Binding a surface of β-strands and loops is a two-part chemical problem. Backbone groups that lose their water need new hydrogen-bond partners, while the side chains around them need a complementary shape. Here the surface belonged to a VOC family protein from Pseudomonadota, possibly a single domain of it, and the binder was a 123-residue nanobody.

Target sequence: MRSQDGQAPRWMYYIGVEDIDAAMEKIKAGGGQVLNGPHQIPGGEYSLHARDPQGAAFGLVGPRIAQR

Starting nanobody, numbered sequentially rather than by an antibody scheme: QVQLQESGGGLVQAGGSLRLSCTASGRTSSIYAMGWFRQAPGKDREFVAAIKWRTGSTDNAGSVKGRFTISRDNAKNTVYLQMNSLKPEDTAVYYCAAQGRLPGPIRIYGIYWGQGTQVTVSS

In silico complex, binder last:
């Protein structure tokens, strides 16, 4: 396995999901933590920031399923 | 990778109008949508209006529908928010935002924010 002398990431990205609320529940069930959001973004979908169980931060973007 | 510069904020009487501008620079070819958000003192940031870059399709929050219009000028990489019939409750810092999409098989977006411009509506 190769190691890298890493530079700090210069930008953050968001992974697209099909249902932001379902994804948020999967994060919590998997031992992660939602740090903020969901918040609406320019494309009309929602973003959130979260941390996985090992502490790595990530972002998601997806629609909110308007029903029920 | 995308830098946003807002302008056009200020003080205005209730019933008045303002036009906000936001100019994008950098990797503007990746822009998928641009929009405006606002944050009043003591409140969460809220969506105001957005425009999809390729189609020109717009969306407005219900609280500003009929009063605010978002538009764009492709040649200047600029979006505008025309705010009419302003009310004291429209007082907030207004933020321009852009959503870019990275090429590839997986949907990955960048989300970029301006520094904000103050809009104050006095009665």

All structures and outcomes here are computed predictions, untested by experiment. Each variant was compared with its parent, the best design up to that point. The starting nanobody could not be placed reliably on the target.

## Variant 1

Following Y32->N + I108->V, the complex showed essentially unchanged predicted binding. A small amide replaced an aromatic ring in CDR1, and a CDR3 side chain lost one carbon. Neither design had a dependable orientation, so no contacts could be compared, and the parent was kept.

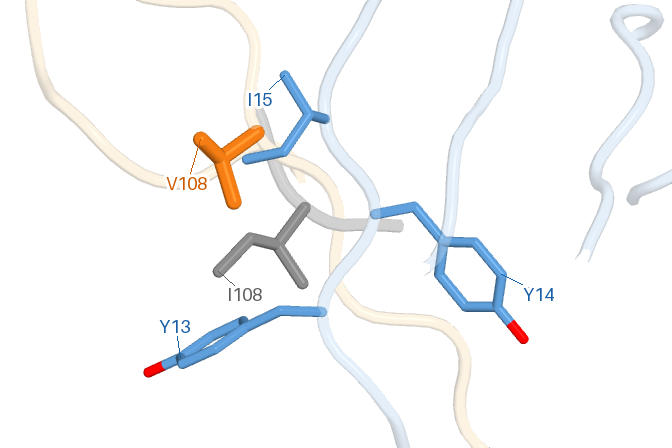
I108->V is shown near target Y13, Y14 and I15, with the old side chain gray, the new one orange and target residues blue. The close-ups each come from a single predicted structure, whose polar contacts are dashed; the text counts only contacts that most of the models share.

## Variant 2

The predicted verdict on Q99->W + R107->W was reduced binding. Two flexible, polar CDR3 side chains became large indoles, but the added aromatic surface produced no settled complex. The pair was discarded.

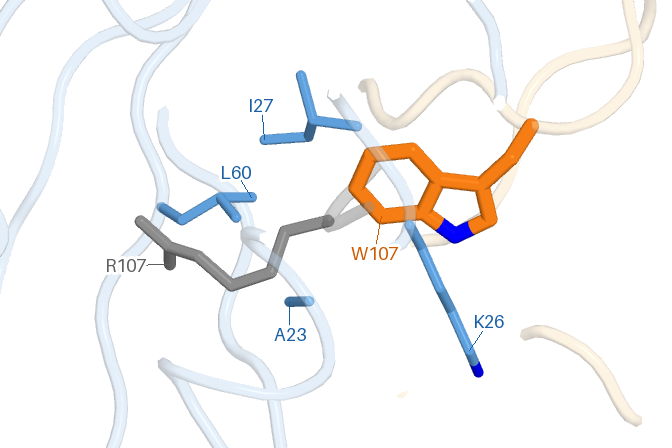
R107->W is shown near target A23, K26, I27 and L60, with the old binder laid onto the new pose.

## Variant 3

In the G35->M + R107->Y variant, modelled recognition of the target was poorer than in the parent. CDR1 gained a side chain where it had none, and CDR3 lost a positive charge. The placement stayed uncertain, leaving the decline unexplained, and neither substitution was kept.

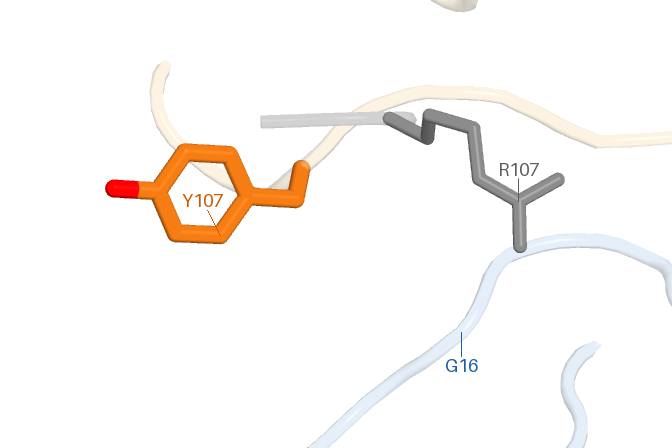
R107->Y is shown near target G16, with the old binder laid onto the new pose.

## Variant 4

A50->V + A97->I was predicted to be unfavorable for binding. Alanines in CDR2 and at the base of CDR3 became bulkier, β-branched residues. No reliable interface emerged, and the parent stood.

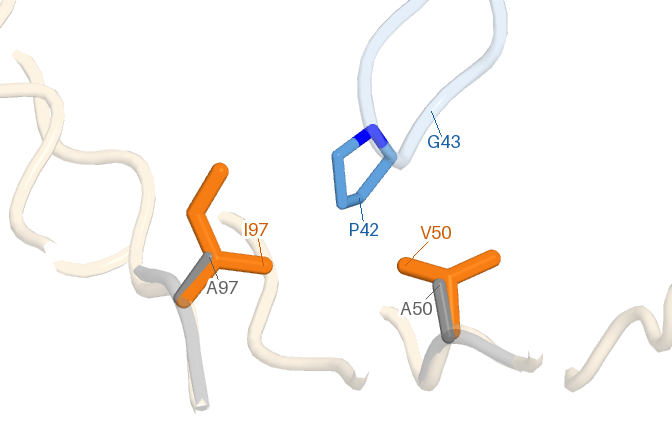
A50->V + A97->I is shown near target P42 and G43, with the old binder laid onto the new pose.

## Variant 5

When it came to G35->P + A97->S, computed binding got worse. Proline restricts the backbone and removes an amide hydrogen, which may have strained the end of CDR1, while serine made the base of CDR3 more polar. With no trustworthy pose to examine, the cause remained open. Both were dropped.

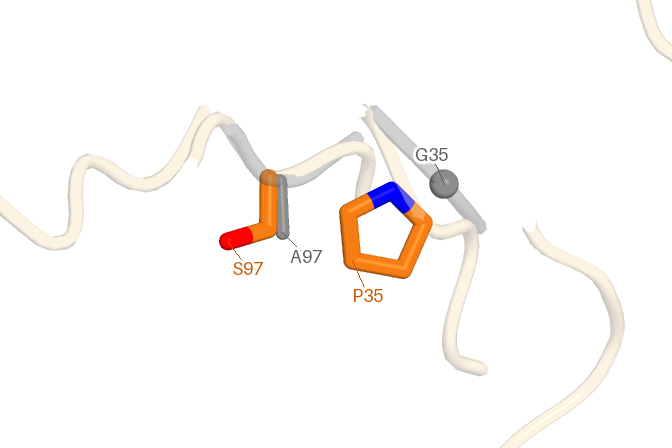
A97->S + G35->P is shown with the old binder laid onto the new pose and no target residue close enough to draw.

## Variant 6

Predicted affinity following A97->V + Y109->F, with the parent as reference, increased. A defined complex now appeared. In CDR3, V97 rested against target P42, while F109 touched target V61 and formed a backbone-to-backbone hydrogen bond with target Y14, as paired strands do.

Both substitutions added nonpolar character, which plausibly suited the proline and valine opposite them, although their contributions could not be separated. This variant became the parent.

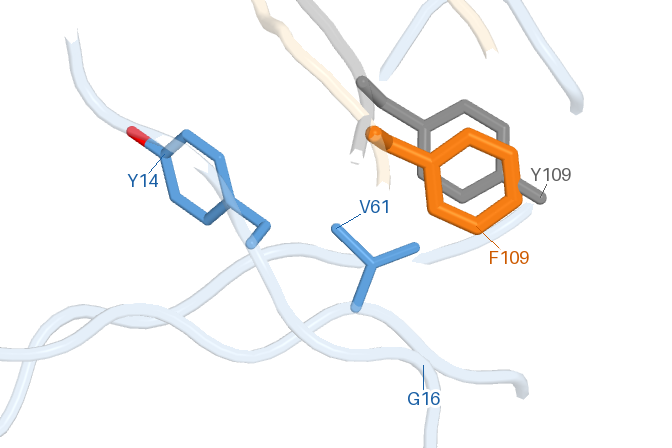
Y109->F is shown with target Y14, G16 and V61.

## Variant 7

Following Q99->E + G110->E, the complex showed improved predicted binding. In CDR3, E99 preserved the glutamine's contact with target I41 and its hydrogen bond to the backbone of target G43, and it also reached target P42. G110 had only grazed target M12 and Y13, whereas E110 lay against Y13. Binder F109 additionally met target G16.

Neither glutamate formed a salt bridge, so the gain may have come from closer fit more than from charge. Both were carried forward.

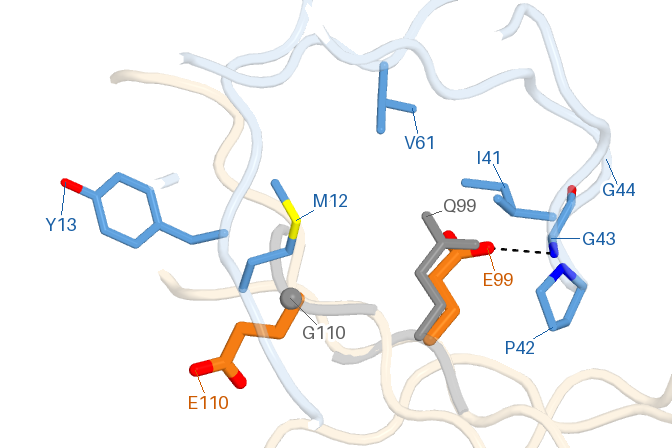
Q99->E + G110->E is shown with target M12, Y13, I41, P42, G43, G44 and V61.

## Variant 8

The predicted verdict on I106->L + R107->W was sharply reduced binding, and the defined pose was lost. In the parent's CDR3, I106 only brushed target I15. R107, however, lay against target G16 and paired with its backbone, hydrogen-bonded to the backbone of target V17, and formed a salt bridge with target E45.

Tryptophan cannot supply that charge, making the loss of arginine the likelier cause. The pair was rejected.

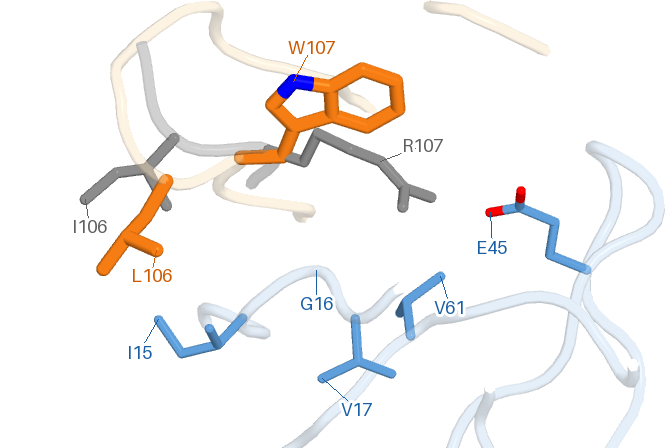
R107->W + I106->L is shown with target I15, G16, V17, E45 and V61.

## Variant 9

In the I111->M + Y112->Q variant, modelled recognition was about equal to that of the parent. Like isoleucine, M111 in CDR3 paired with the backbone of target M12 and touched target Y14 and I41. Q112 kept the tyrosine's contact with target W11 and added a hydrogen bond to the backbone of target R10, as did binder W113.

This end of the loop appeared tolerant, but the extra bonds brought no net gain, and the parent was retained.

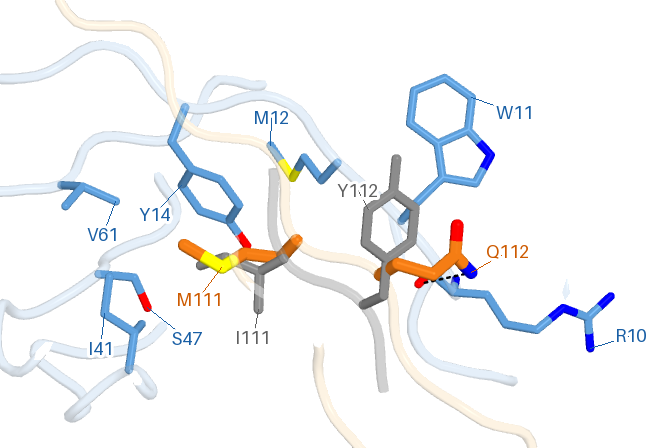
I111->M + Y112->Q is shown with target R10, W11, M12, Y14, I41, S47 and V61.

## Variant 10

A33->I + I108->K was predicted to be unfavorable for binding. In CDR1, I33 touched target P42 just as alanine had. In CDR3, K108 lay against target I15, giving up the isoleucine's contact with target Y13. Binder F109 gained contact with target Y14, while binder Y32 and F47 parted from target G43 and Q40, respectively.

Lysine may have been a poor partner for these largely nonpolar side chains, or I33 may have shifted the fit. Neither was kept.

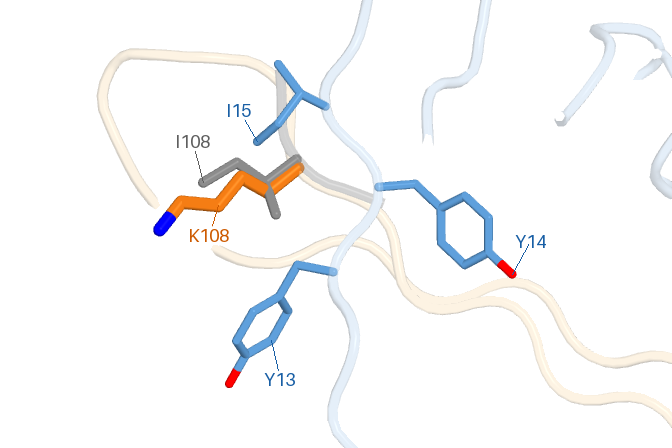
I108->K is shown with target Y13, Y14 and I15.

## Variant 11

When it came to D59->R + F109->L, computed binding got worse. In CDR2, D59 had scarcely reached target Q40, whereas R59 hydrogen-bonded to it and to the backbone of target P42. Binder W113 also paired with the backbone of target R10. L109 retained the bond to target Y14 and the contact with V61 but no longer covered G16.

Glycine leaves a flat patch that a ring can lie across, and losing that fit may have outweighed the new bonds. The variant was set aside.

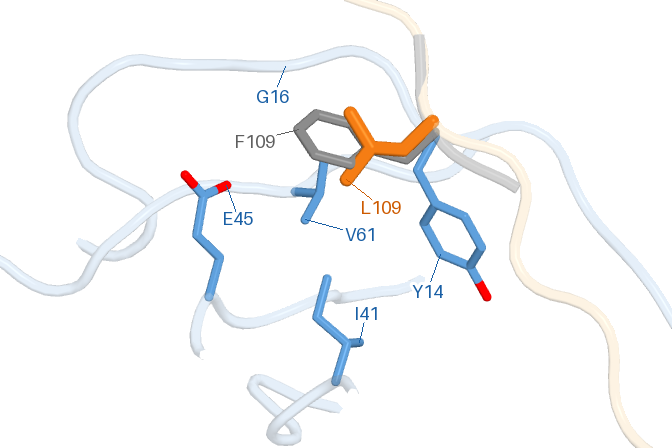
F109->L is shown with target Y14, G16, I41, E45 and V61.

## Variant 12

Predicted affinity following G35->Y + Y112->K decreased steeply, and the binder no longer had a reliable placement. In the parent, G35 lay at the fringe of target P42, and Y112 rested against target W11.

A tyrosine may not have fitted in the space left by glycine, and lysine brought a positive charge near target R10. Since position 112 had accepted glutamine, crowding at 35 was a reasonable suspect. Both were discarded.

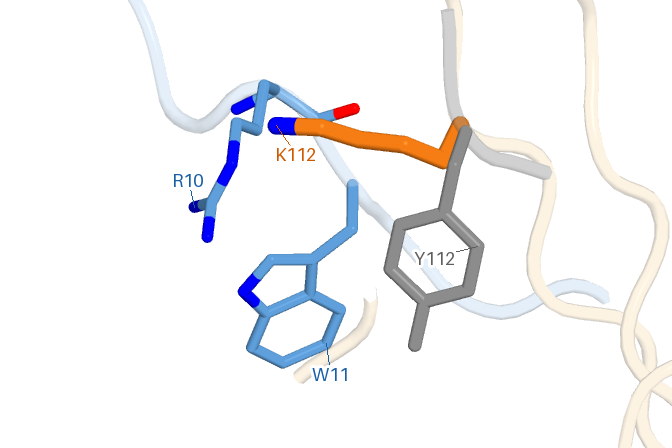
Y112->K is shown with target R10 and W11, with the variant laid onto the parent's pose.

## Variant 13

Following Y32->I + G35->L + E99->A, the complex showed severely impaired predicted binding and lost its defined orientation. Y32 had touched target G43, and alanine was too short to reproduce the reach of E99 across target I41, P42 and G43. Leucine again put bulk at position 35, beside target P42. Any of these could have been responsible, and none was retained.

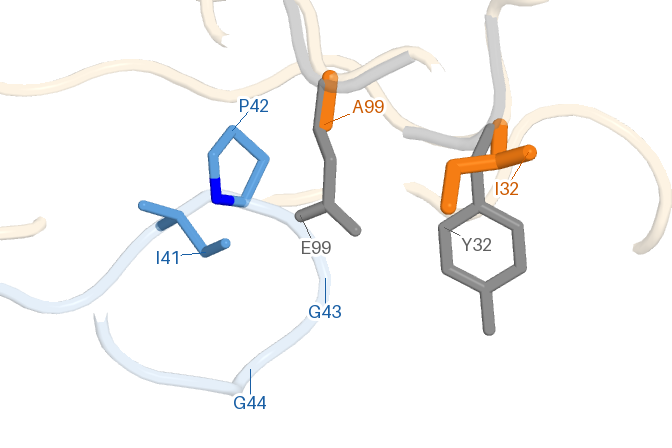
E99->A + Y32->I is shown with target I41, P42, G43 and G44, with the variant laid onto the parent's pose.

## Variant 14

The predicted verdict on A33->I + F109->N was greatly reduced binding. I33 still met target P42, and N109 still reached target Y14 and V61, but not G16. Binder Y32, F47 and E99 lost contact with target G43, Q40 and P42, respectively, while binder W113 and Q115 gained contact with target R10.

A small polar amide was probably a poor replacement for a ring beside a valine, though I33 may have shared the blame. The parent stood.

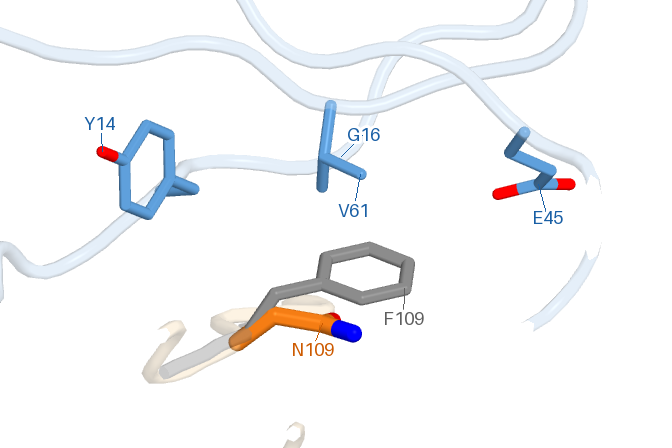
F109->N is shown with target Y14, G16, E45 and V61.

## Variant 15

In the A50->L + F109->Y + I111->L variant, modelled recognition was far poorer than in the parent. All three positions kept their contacts, including that of residue 50 with target P42, and Y109 added a hydrogen bond to target E45. Binder R45 also met target H39, and binder W113 paired with target R10.

The contacts did not explain the decline. The hydroxyl may have been costly to bury, or either leucine may have fitted badly. All three were dropped.

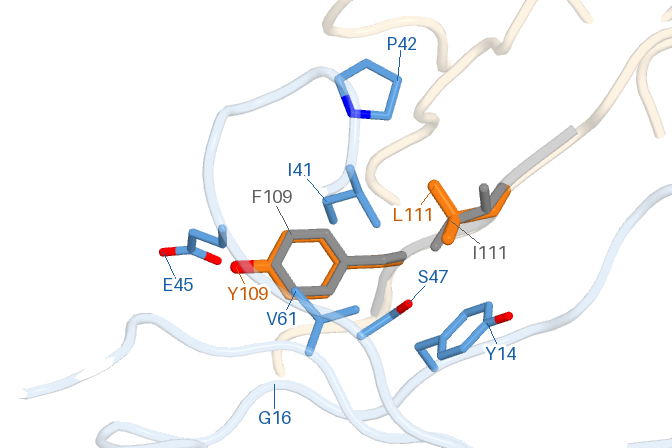
F109->Y + I111->L is shown with target Y14, G16, I41, P42, E45, S47 and V61.

## Variant 16

M34->Y + A50->M + A98->L was predicted to be favorable for binding. In CDR2, M50 lay against target P42, as alanine had. Y34 in CDR1 remained marginal to that proline, and residue 98 in CDR3 had no lasting target contact before or after. Binder Y32, A33 and F47 actually lost their contacts with target G43, P42 and Q40.

The contacts alone did not account for the gain. Flexible methionine may have molded to the proline, or Y34 and L98 may have supported the loops internally. This variant became the parent.

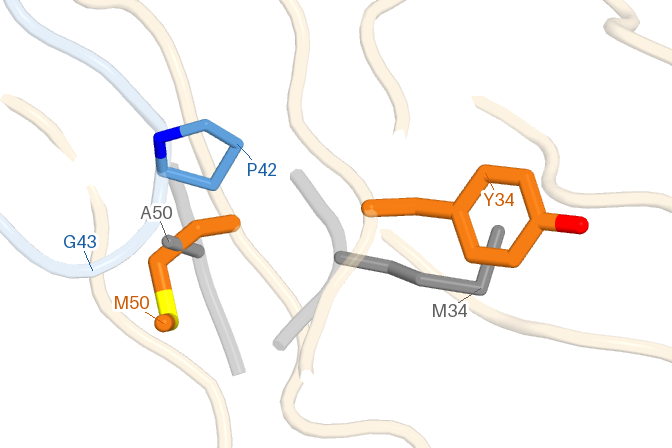
A50->M + M34->Y is shown with target P42 and G43.

## Variant 17

When it came to L102->V + R107->Q, computed binding got worse. In CDR3, the shorter V102 no longer reached target Y13. Q107 kept the backbone pairing with target G16 but lost the close fit against it, the bond to target V17 and the salt bridge with target E45.

Backbone pairing alone seemed insufficient, although the cost could not be divided between the substitutions. Neither was kept.

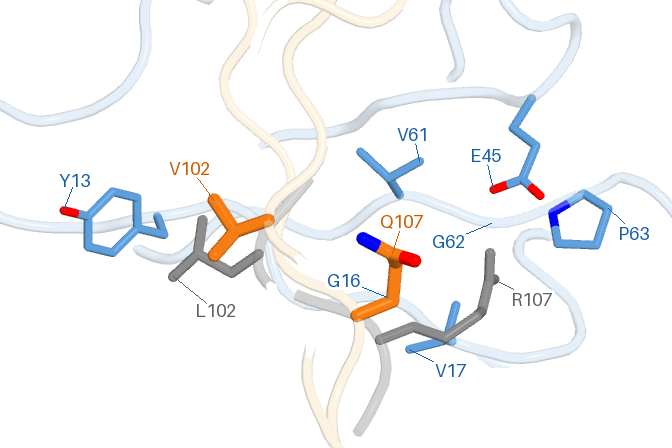
R107->Q + L102->V is shown with target Y13, G16, V17, E45, V61, G62 and P63.

## Variant 18

Predicted affinity following V97->A + I106->P was roughly maintained. A97 still touched target P42, and residue 106 had no persistent target contact as either isoleucine or proline. Valine thus seemed dispensable in this background, hinting that F109 had mattered more in variant 6. The parent was retained.

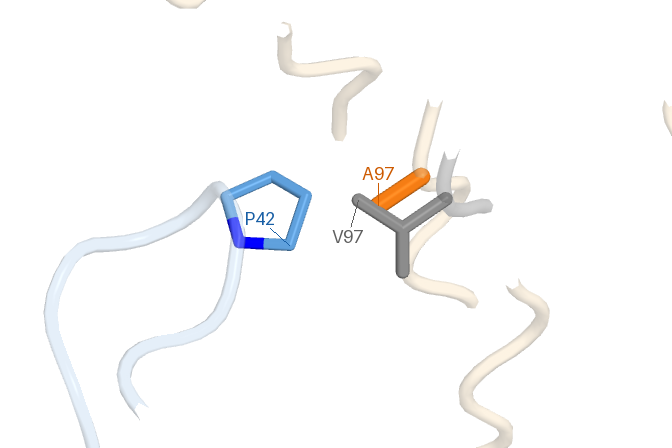
V97->A is shown with target P42.

## The resulting design

The best design was variant 16, carrying M34->Y + A50->M + A97->V + A98->L + Q99->E + Y109->F + G110->E. Its predicted binding was far better than that of the starting nanobody, and its interface was modelled with moderate confidence.

Final sequence: QVQLQESGGGLVQAGGSLRLSCTASGRTSSIYAYGWFRQAPGKDREFVAMIKWRTGSTDNAGSVKGRFTISRDNAKNTVYLQMNSLKPEDTAVYYCVLEGRLPGPIRIFEIYWGQGTQVTVSS

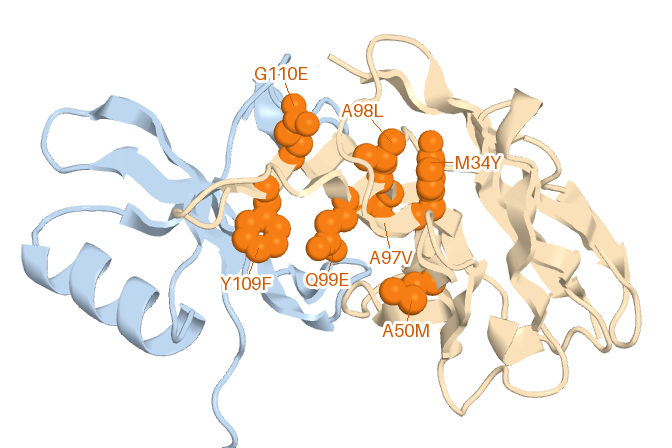
The whole final complex is shown with the target pale blue, the binder pale orange and side chains that differ from the start as orange spheres.

## What the target wanted

The predictions favored a CDR3 running alongside the target, with the backbones of binder residues 107 and 109 paired to target G16 and Y14. They preferred arginine at 107, reaching target V17 and E45, and phenylalanine at 109, covering target G16 and V61. Binder L102, I108 and E110 gathered around target Y13. A nonpolar residue at 111 met target Y14 and I41, and tyrosine or glutamine at 112 met target W11.

A second patch centered on target P42. It was enclosed by binder framework residue F37, M50, a small nonpolar residue at 97, and E99, which also bonded to the backbone of target G43.

Every variant that replaced binder G35, R107 or F109, or put isoleucine at 33, fared worse, although always alongside other substitutions. The predictions therefore favored keeping 33 and 35 small and preserving the arginine and the phenyl ring. They gave no support for trading that fit for additional hydrogen bonds.